Designing a minibinder against an Immunity protein 63 domain

The target is an Immunity protein 63 domain-containing protein from Weeksellaceae.

Target sequence: MESQKLEIQINELADKIDVPLGLIPKINEANDYAKPFIDVGVGDIFYYVIRECGVEYERILYKDKDELLYRIFKDITFEMVANDELKNRNNHQDFRIILFKKQEELMRLLDDHWGGLIKSENDKYME

Starting binder: QKKALLSLRNLAIQFLKAAIELESFKEKNKGSSSESAKKEWKKLKERLLALEDRYDKMEESGELEKIKNNEEGKENKEILEKYKDEFKKEIAKN

Here is the predicted structure of the unmutated complex.
Amino acid sequence: MESQKLEIQINELADKIDVPLGLIPKINEANDYAKPFIDVGVGDIFYYVIRECGVEYERILYKDKDELLYRIFKDITFEMVANDELKNRNNHQDFRIILFKKQEELMRLLDDHWGGLIKSENDKYME
Amino acid sequence: QKKALLSLRNLAIQFLKAAIELESFKEKNKGSSSESAKKEWKKLKERLLALEDRYDKMEESGELEKIKNNEEGKENKEILEKYKDEFKKEIAKN
């Protein structure tokens, strides 16, 4: 039940910004791709499991679904804009400005508050 | 073949993240040698070395050879070589 509700919310948000299907995390299904996935616990407990090329395994607890969704889409939007930047990088002097601006635009399309949060987080790198 | 391409792309993304942190560190600590800067550099240096090691292991295992004729694979390999060289230069400074 909770996993079904979460999956619906993730897909609804993903549709708003045309997330490629390969970037949407699986729920209760581990993978070998070094991609995050979500384990749903009893009640309103969620684990965001981070794998990177099989090197590092982290399991982050979330008791607030909105905080989980923010983290999910922060990572999704970063990968989306990173993929674009990697393909066009030889034309940019300061890749961080373009990358962060694009990420903020995507996050703000999902939730204006999320746009403010990601801007604040990313501004710390530009000090 | 698919796994190698995905692994290389994911590694390229991690190199990009590390490059973001490196640029932030350089700007924040221009001409500074505080104790907090030294601690931050040590942590960043360890991450840069770990990423270089992951790339070198992909090369040594033959993973990069499997995708040498794939356009995405060639592009990401060039990207990673550029970042690897940049990281080595920064590590050598300190």

Every structure and binding effect described here is predicted by computation, not measured.

Would A12M/A19S, in the binder's first helix, bind less well than the starting design? Result: No, it is predicted to bind about as well. Met12 rests against target Leu86, which alanine only grazed, while position 19 still just brushes target Phe95. Binder Asn10 loses its hydrogen bond to the target's Tyr33 backbone, perhaps offsetting the added packing. The start remains the current lead.

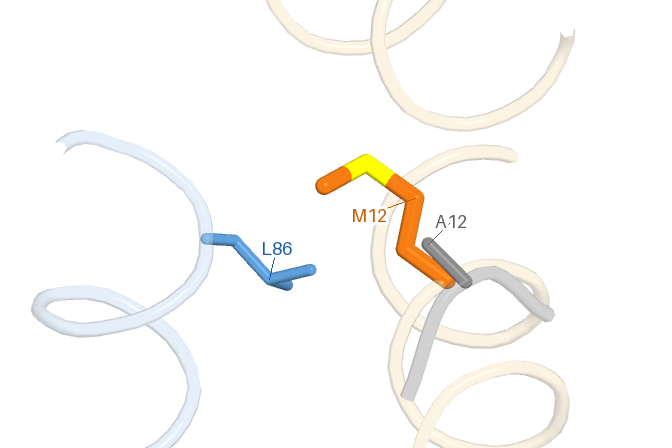
A12M near target Leu86, with the old side chain gray, the new one orange and target residues blue. These views use one predicted model apiece and draw its polar contacts as dashes; a bond that most other predictions lack is treated as absent in the text.

Is K3P, near the start of that helix, tighter, looser or the same? Result: The same, by prediction. Neither lysine nor proline holds a steady target contact, and a helix's first turn generally tolerates proline. The current lead stands.

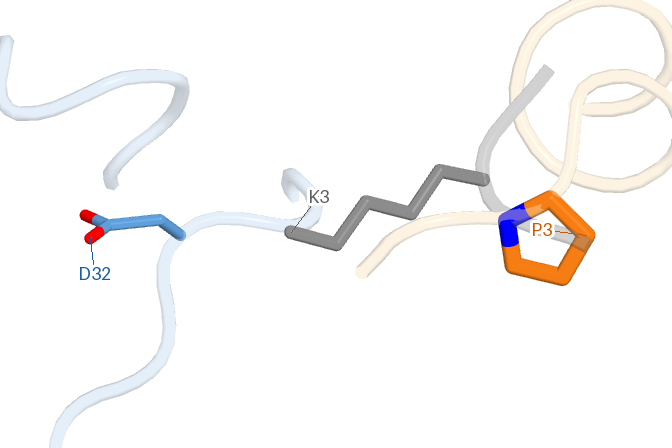
K3P near target Asp32.

Does K17R/R54D gain or lose affinity? Result: Neither; predicted affinity is about unchanged. Arg17 lies against target Phe78 as lysine did, both offering a long, positively charged side chain. In the second helix, Asp54 gives up only arginine's glancing contact with target Glu52. Neither replacement is kept.

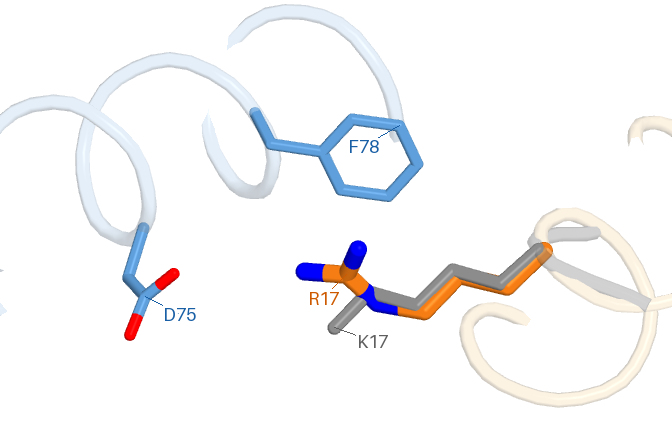
K17R with target Asp75 and Phe78.

Would K3H/S7G bind less well than the current lead? Result: No, about as well in the model. Unlike lysine, His3 packs and hydrogen-bonds with target Tyr33, while position 7 has no steady contact before or after. Glycine's tendency to loosen helices may cancel any benefit. The pair is set aside.

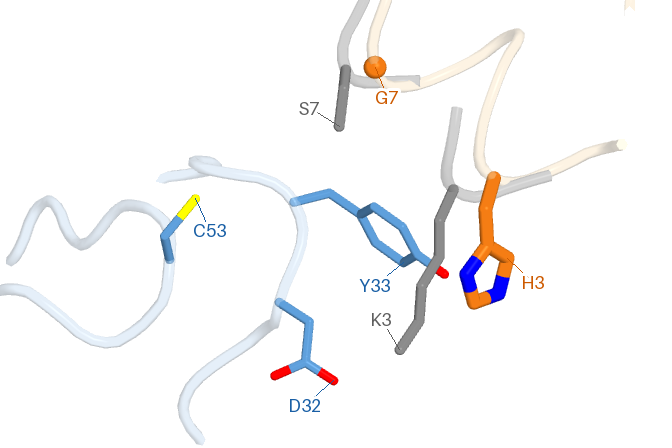
K3H/S7G with target Asp32, Tyr33 and Cys53.

What is the verdict on K17D? Result: Looser predicted binding, so it is dropped. Asp17 still touches target Phe78, and binder Gln14 even gains a hydrogen bond to the target's Ala34 backbone. Since lysine and arginine both serve here, the site probably prefers length, positive charge or both, which would suit the nearby target Asp75.

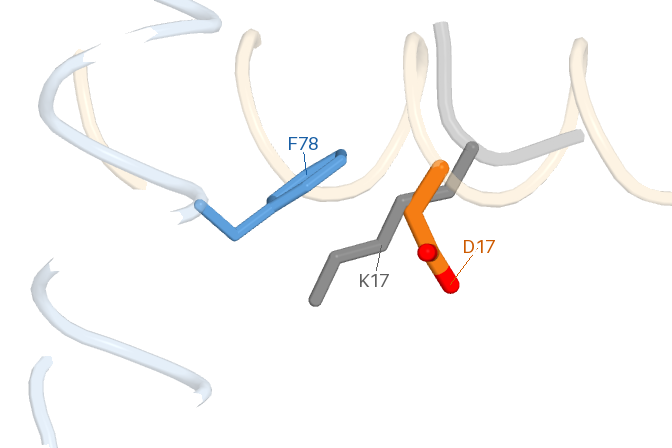
K17D with target Phe78.

Does A19S/E23W gain or lose affinity? Result: It loses predicted affinity and is discarded. Ala19 skimmed target Phe95 and Glu23 lay against target Arg96, but the variant cannot be placed reliably, so its contacts are unknown. A19S was tolerated alongside A12M, which casts suspicion on the bulky, uncharged tryptophan.

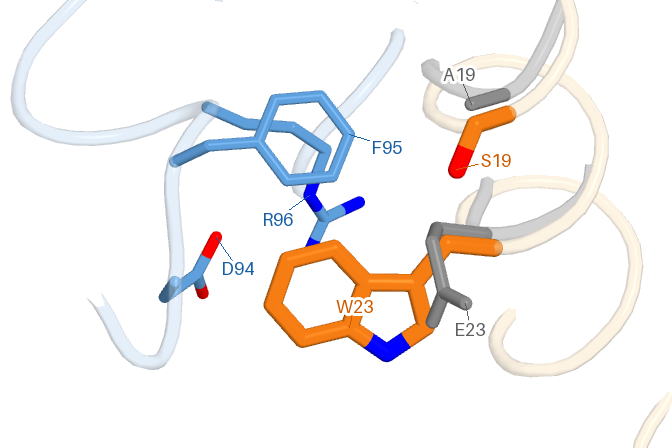
A19S/E23W laid onto the earlier design's pose, with target Asp94, Phe95 and Arg96.

Would L11I/I20P bind less well than the current lead? Result: Yes, far less well by prediction, and it is not kept. Leu11 had no steady contact, but Ile20 nestled among target Phe78, Phe95, Arg96, Phe100 and Tyr125. No trustworthy binding arrangement emerges for the variant. Proline in mid-helix probably both distorts the backbone and leaves this largely aromatic pocket poorly filled.

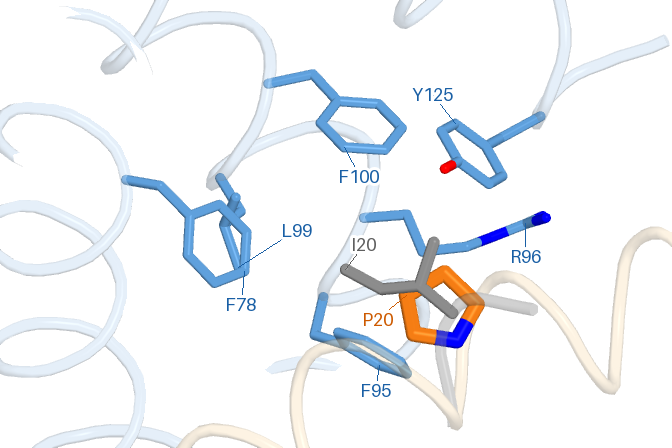
I20P laid onto the earlier design's pose, with target Phe78, Phe95, Arg96, Phe100 and Tyr125.

Is K3P/I13L/E27D tighter, looser or the same? Result: Tighter in the prediction, and it becomes the current lead. Pro3 now grazes target Tyr33. Leu13 keeps isoleucine's contact with target Glu79 but leaves Phe78, and the shorter Asp27 preserves the salt bridge to target Arg96. Elsewhere, binder Tyr83 gains packing and a hydrogen bond with target Arg89. K3P alone made little difference, so the other replacements probably matter, though their shares cannot be separated.

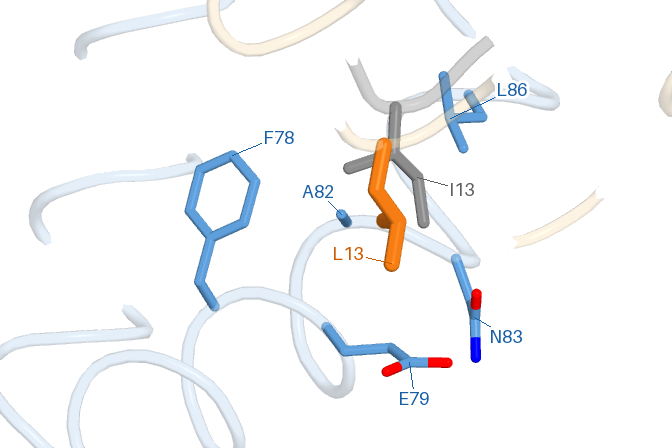
I13L with target Phe78, Glu79, Ala82, Asn83 and Leu86.

Does R9H, in the first helix, gain or lose affinity? Result: Neither; computed affinity barely moves. Arginine's salt bridge to target Glu79 gives way to a histidine hydrogen bond with target Asn83, and binder Arg54 loses its salt bridge to target Glu52. Position 9 apparently accepts either polar partnership. Arginine stays.

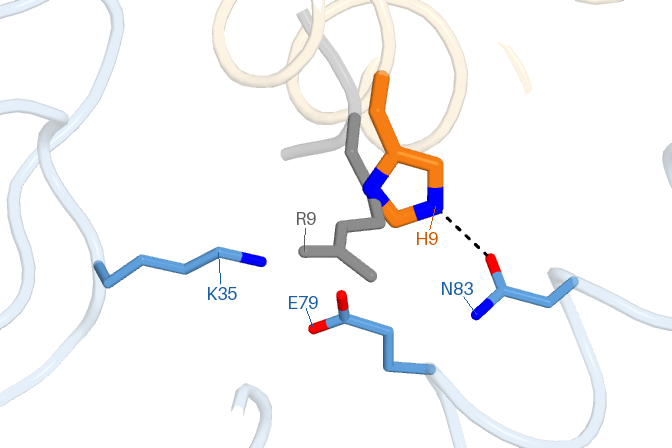
R9H with target Lys35, Glu79 and Asn83.

Would R9K/L16Q/E21I bind less well than the current lead? Result: Yes, it is predicted to bind far less well and is dropped. Lys9 retains the salt bridge to target Glu79, and Ile21 settles against target Tyr125, which glutamate scarcely reached. But where Leu16 met target Phe78, Ala82, Leu86 and Phe95, Gln16 meets only Leu86. A polar amide in this greasy patch is the likeliest cause, although it is not tested alone.

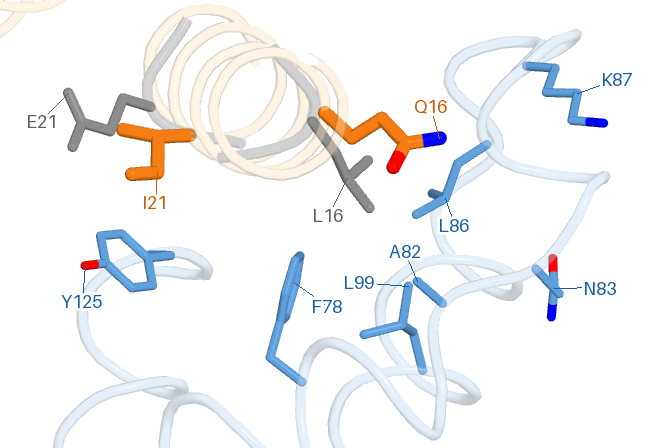
L16Q/E21I with target Phe78, Ala82, Leu86, Leu99 and Tyr125.

What is the verdict on N10R/I20L? Result: Much looser in the model, so the current lead holds. Arg10 keeps asparagine's contact with target Ala34 and adds a salt bridge to Glu79. Leu20 stays in the aromatic pocket but loses target Tyr125. The pocket may need isoleucine's particular branching, though the arginine could also be responsible.

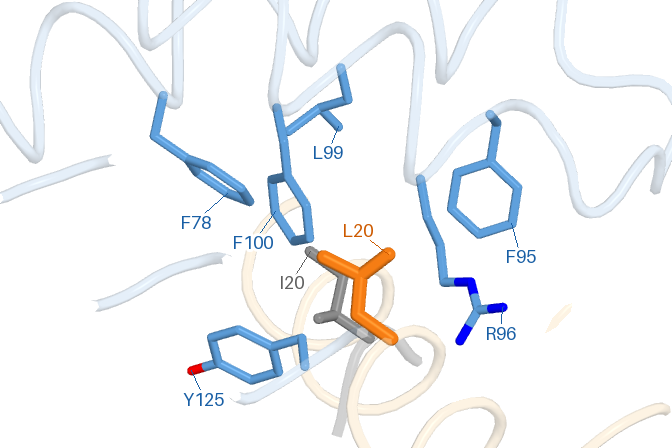
I20L with target Phe78, Phe95, Arg96, Phe100 and Tyr125.

Does M58L, in the second helix, gain or lose affinity? Result: Neither, as predicted. Methionine had no steady contact and leucine merely brushes target Glu52, as fits a peripheral position. Binder Tyr83 loses its hydrogen bond to target Arg89 at no evident cost. Methionine stays.

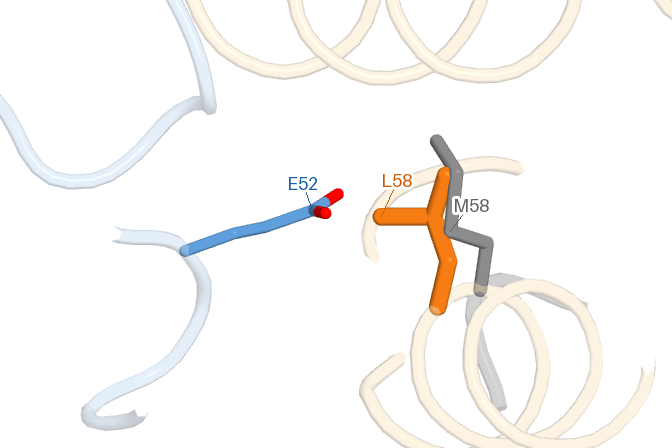
M58L near target Glu52.

Would L6T bind less well than the current lead? Result: No, it is predicted to bind better and takes over as the current lead. Leucine, early in the first helix, leaned on target Tyr33; threonine touches both Tyr33 and Lys35. A smaller, partly polar side chain may fit this target loop more comfortably.

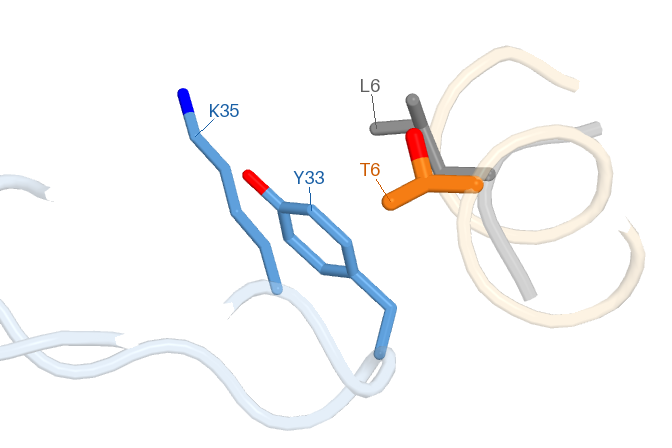
L6T with target Tyr33 and Lys35.

Is E23N/S61N/N69D tighter, looser or the same? Result: Looser by prediction, and it is set aside. Positions 61, in the second helix, and 69, in a loop, have no steady target contact either way. Glu23 reached target Phe95 and Arg96, whereas Asn23 reaches only Arg96. Lost length, and lost negative charge beside that arginine, plausibly explain the decline.

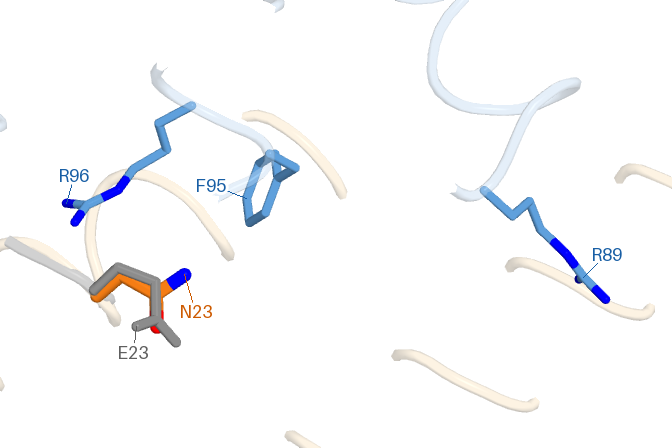
E23N with target Arg89, Phe95 and Arg96.

Does E60D/I79V gain or lose affinity? Result: It loses predicted affinity and is not kept. Position 60, in the second helix, stays clear of the target. In the fourth helix, Val79 still contacts target Leu86, though perhaps less fully than isoleucine. Like charges also draw close: binder Arg9 to target Lys35, and binder Asp27 to target Asp94. These repulsions may contribute, but neither replacement can be singled out.

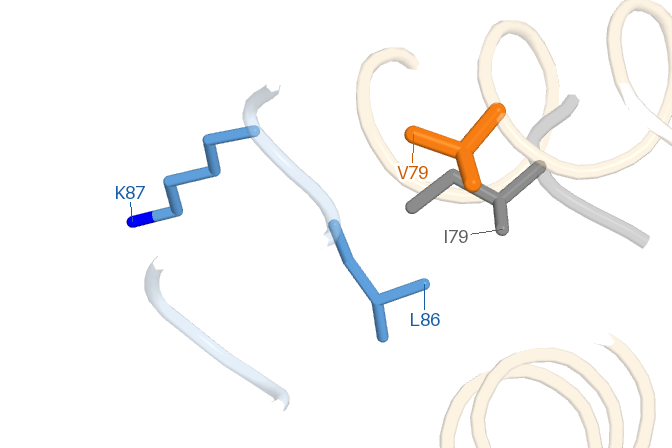
I79V with target Leu86 and Lys87.

Would E23N/L49Q/M58L bind less well than the current lead? Result: Yes, far less well in the model, and it is discarded. Asn23 again loses target Phe95, Leu58 gives up methionine's faint contact with target Glu52, and position 49 has no steady contact either way. Binder Ser7 also loses its hydrogen bond to Glu52. M58L was tolerated earlier, so Gln49 may compound the trouble at position 23 by unsettling the second helix.

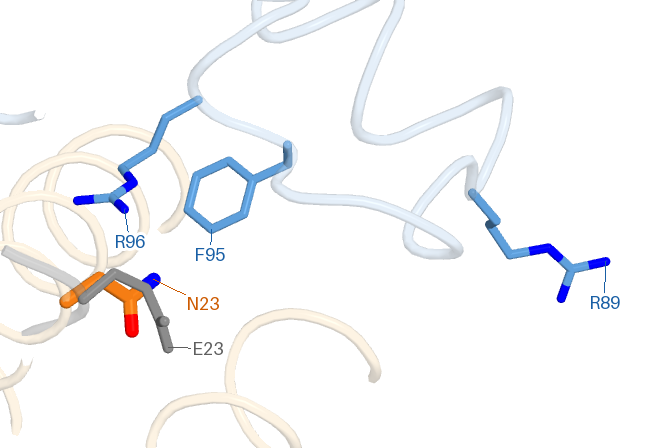
E23N with target Arg89, Phe95 and Arg96.

What is the verdict on N10Y/F25Y? Result: Tighter predicted binding, making it the current lead. Asn10 touched target Ala34 and hydrogen-bonded to its backbone. Tyr10 gives up that bond but spreads across target Ala34, Lys35, Pro36 and Glu79, hydrogen-bonding to Glu79. Position 25 has no steady contact before or after, so Tyr10 is the likelier source of the gain, though it is not isolated.

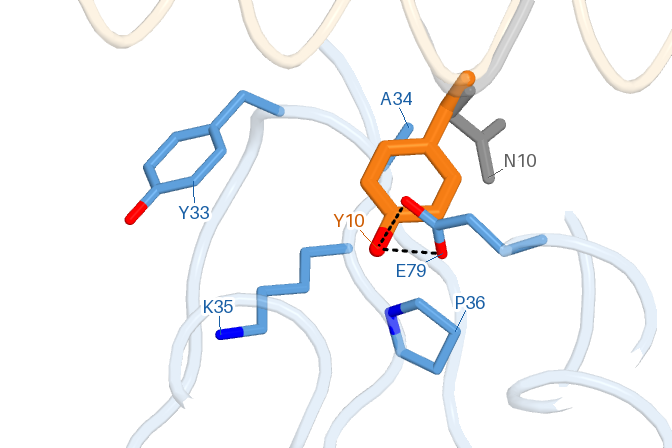
N10Y with target Tyr33, Ala34, Lys35, Pro36 and Glu79.

The best design overall carries K3P/L6T/N10Y/I13L/F25Y/E27D and is predicted to bind far better than the start, with a confidently modelled interface.

Final binder: QKPALTSLRYLALQFLKAAIELESYKDKNKGSSSESAKKEWKKLKERLLALEDRYDKMEESGELEKIKNNEEGKENKEILEKYKDEFKKEIAKN

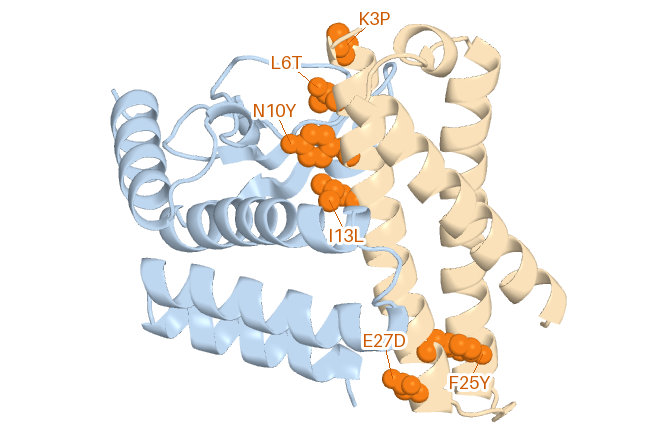
The final complex, with the target pale blue, the binder pale orange and side chains that differ from the start as orange spheres.

So what does this target want? The predictions favor a helix with a hydrophobic center: binder Leu16 against target Phe78, Ala82, Leu86, Phe95 and Leu99, and binder Ile20 in the aromatic pocket that includes Phe100 and Tyr125. Binder Leu13 lies against target Glu79, and binder Ile79 covers Leu86 from the fourth helix. Along the target loop from Tyr33 to Pro36, they favor a small threonine at binder position 6 and probably a broad, hydrogen-bonding tyrosine at 10. Position 17 suits a long, positive side chain over target Phe78, while acids at 23 and 27 complement target Arg96.

The predictions argue against aspartate at 17 and, less directly because other replacements came along, against a polar residue at 16, proline or leucine at 20, asparagine or tryptophan at 23, and valine at 79. Extra contacts at the edges do not appear to make up for a disturbed hydrophobic center.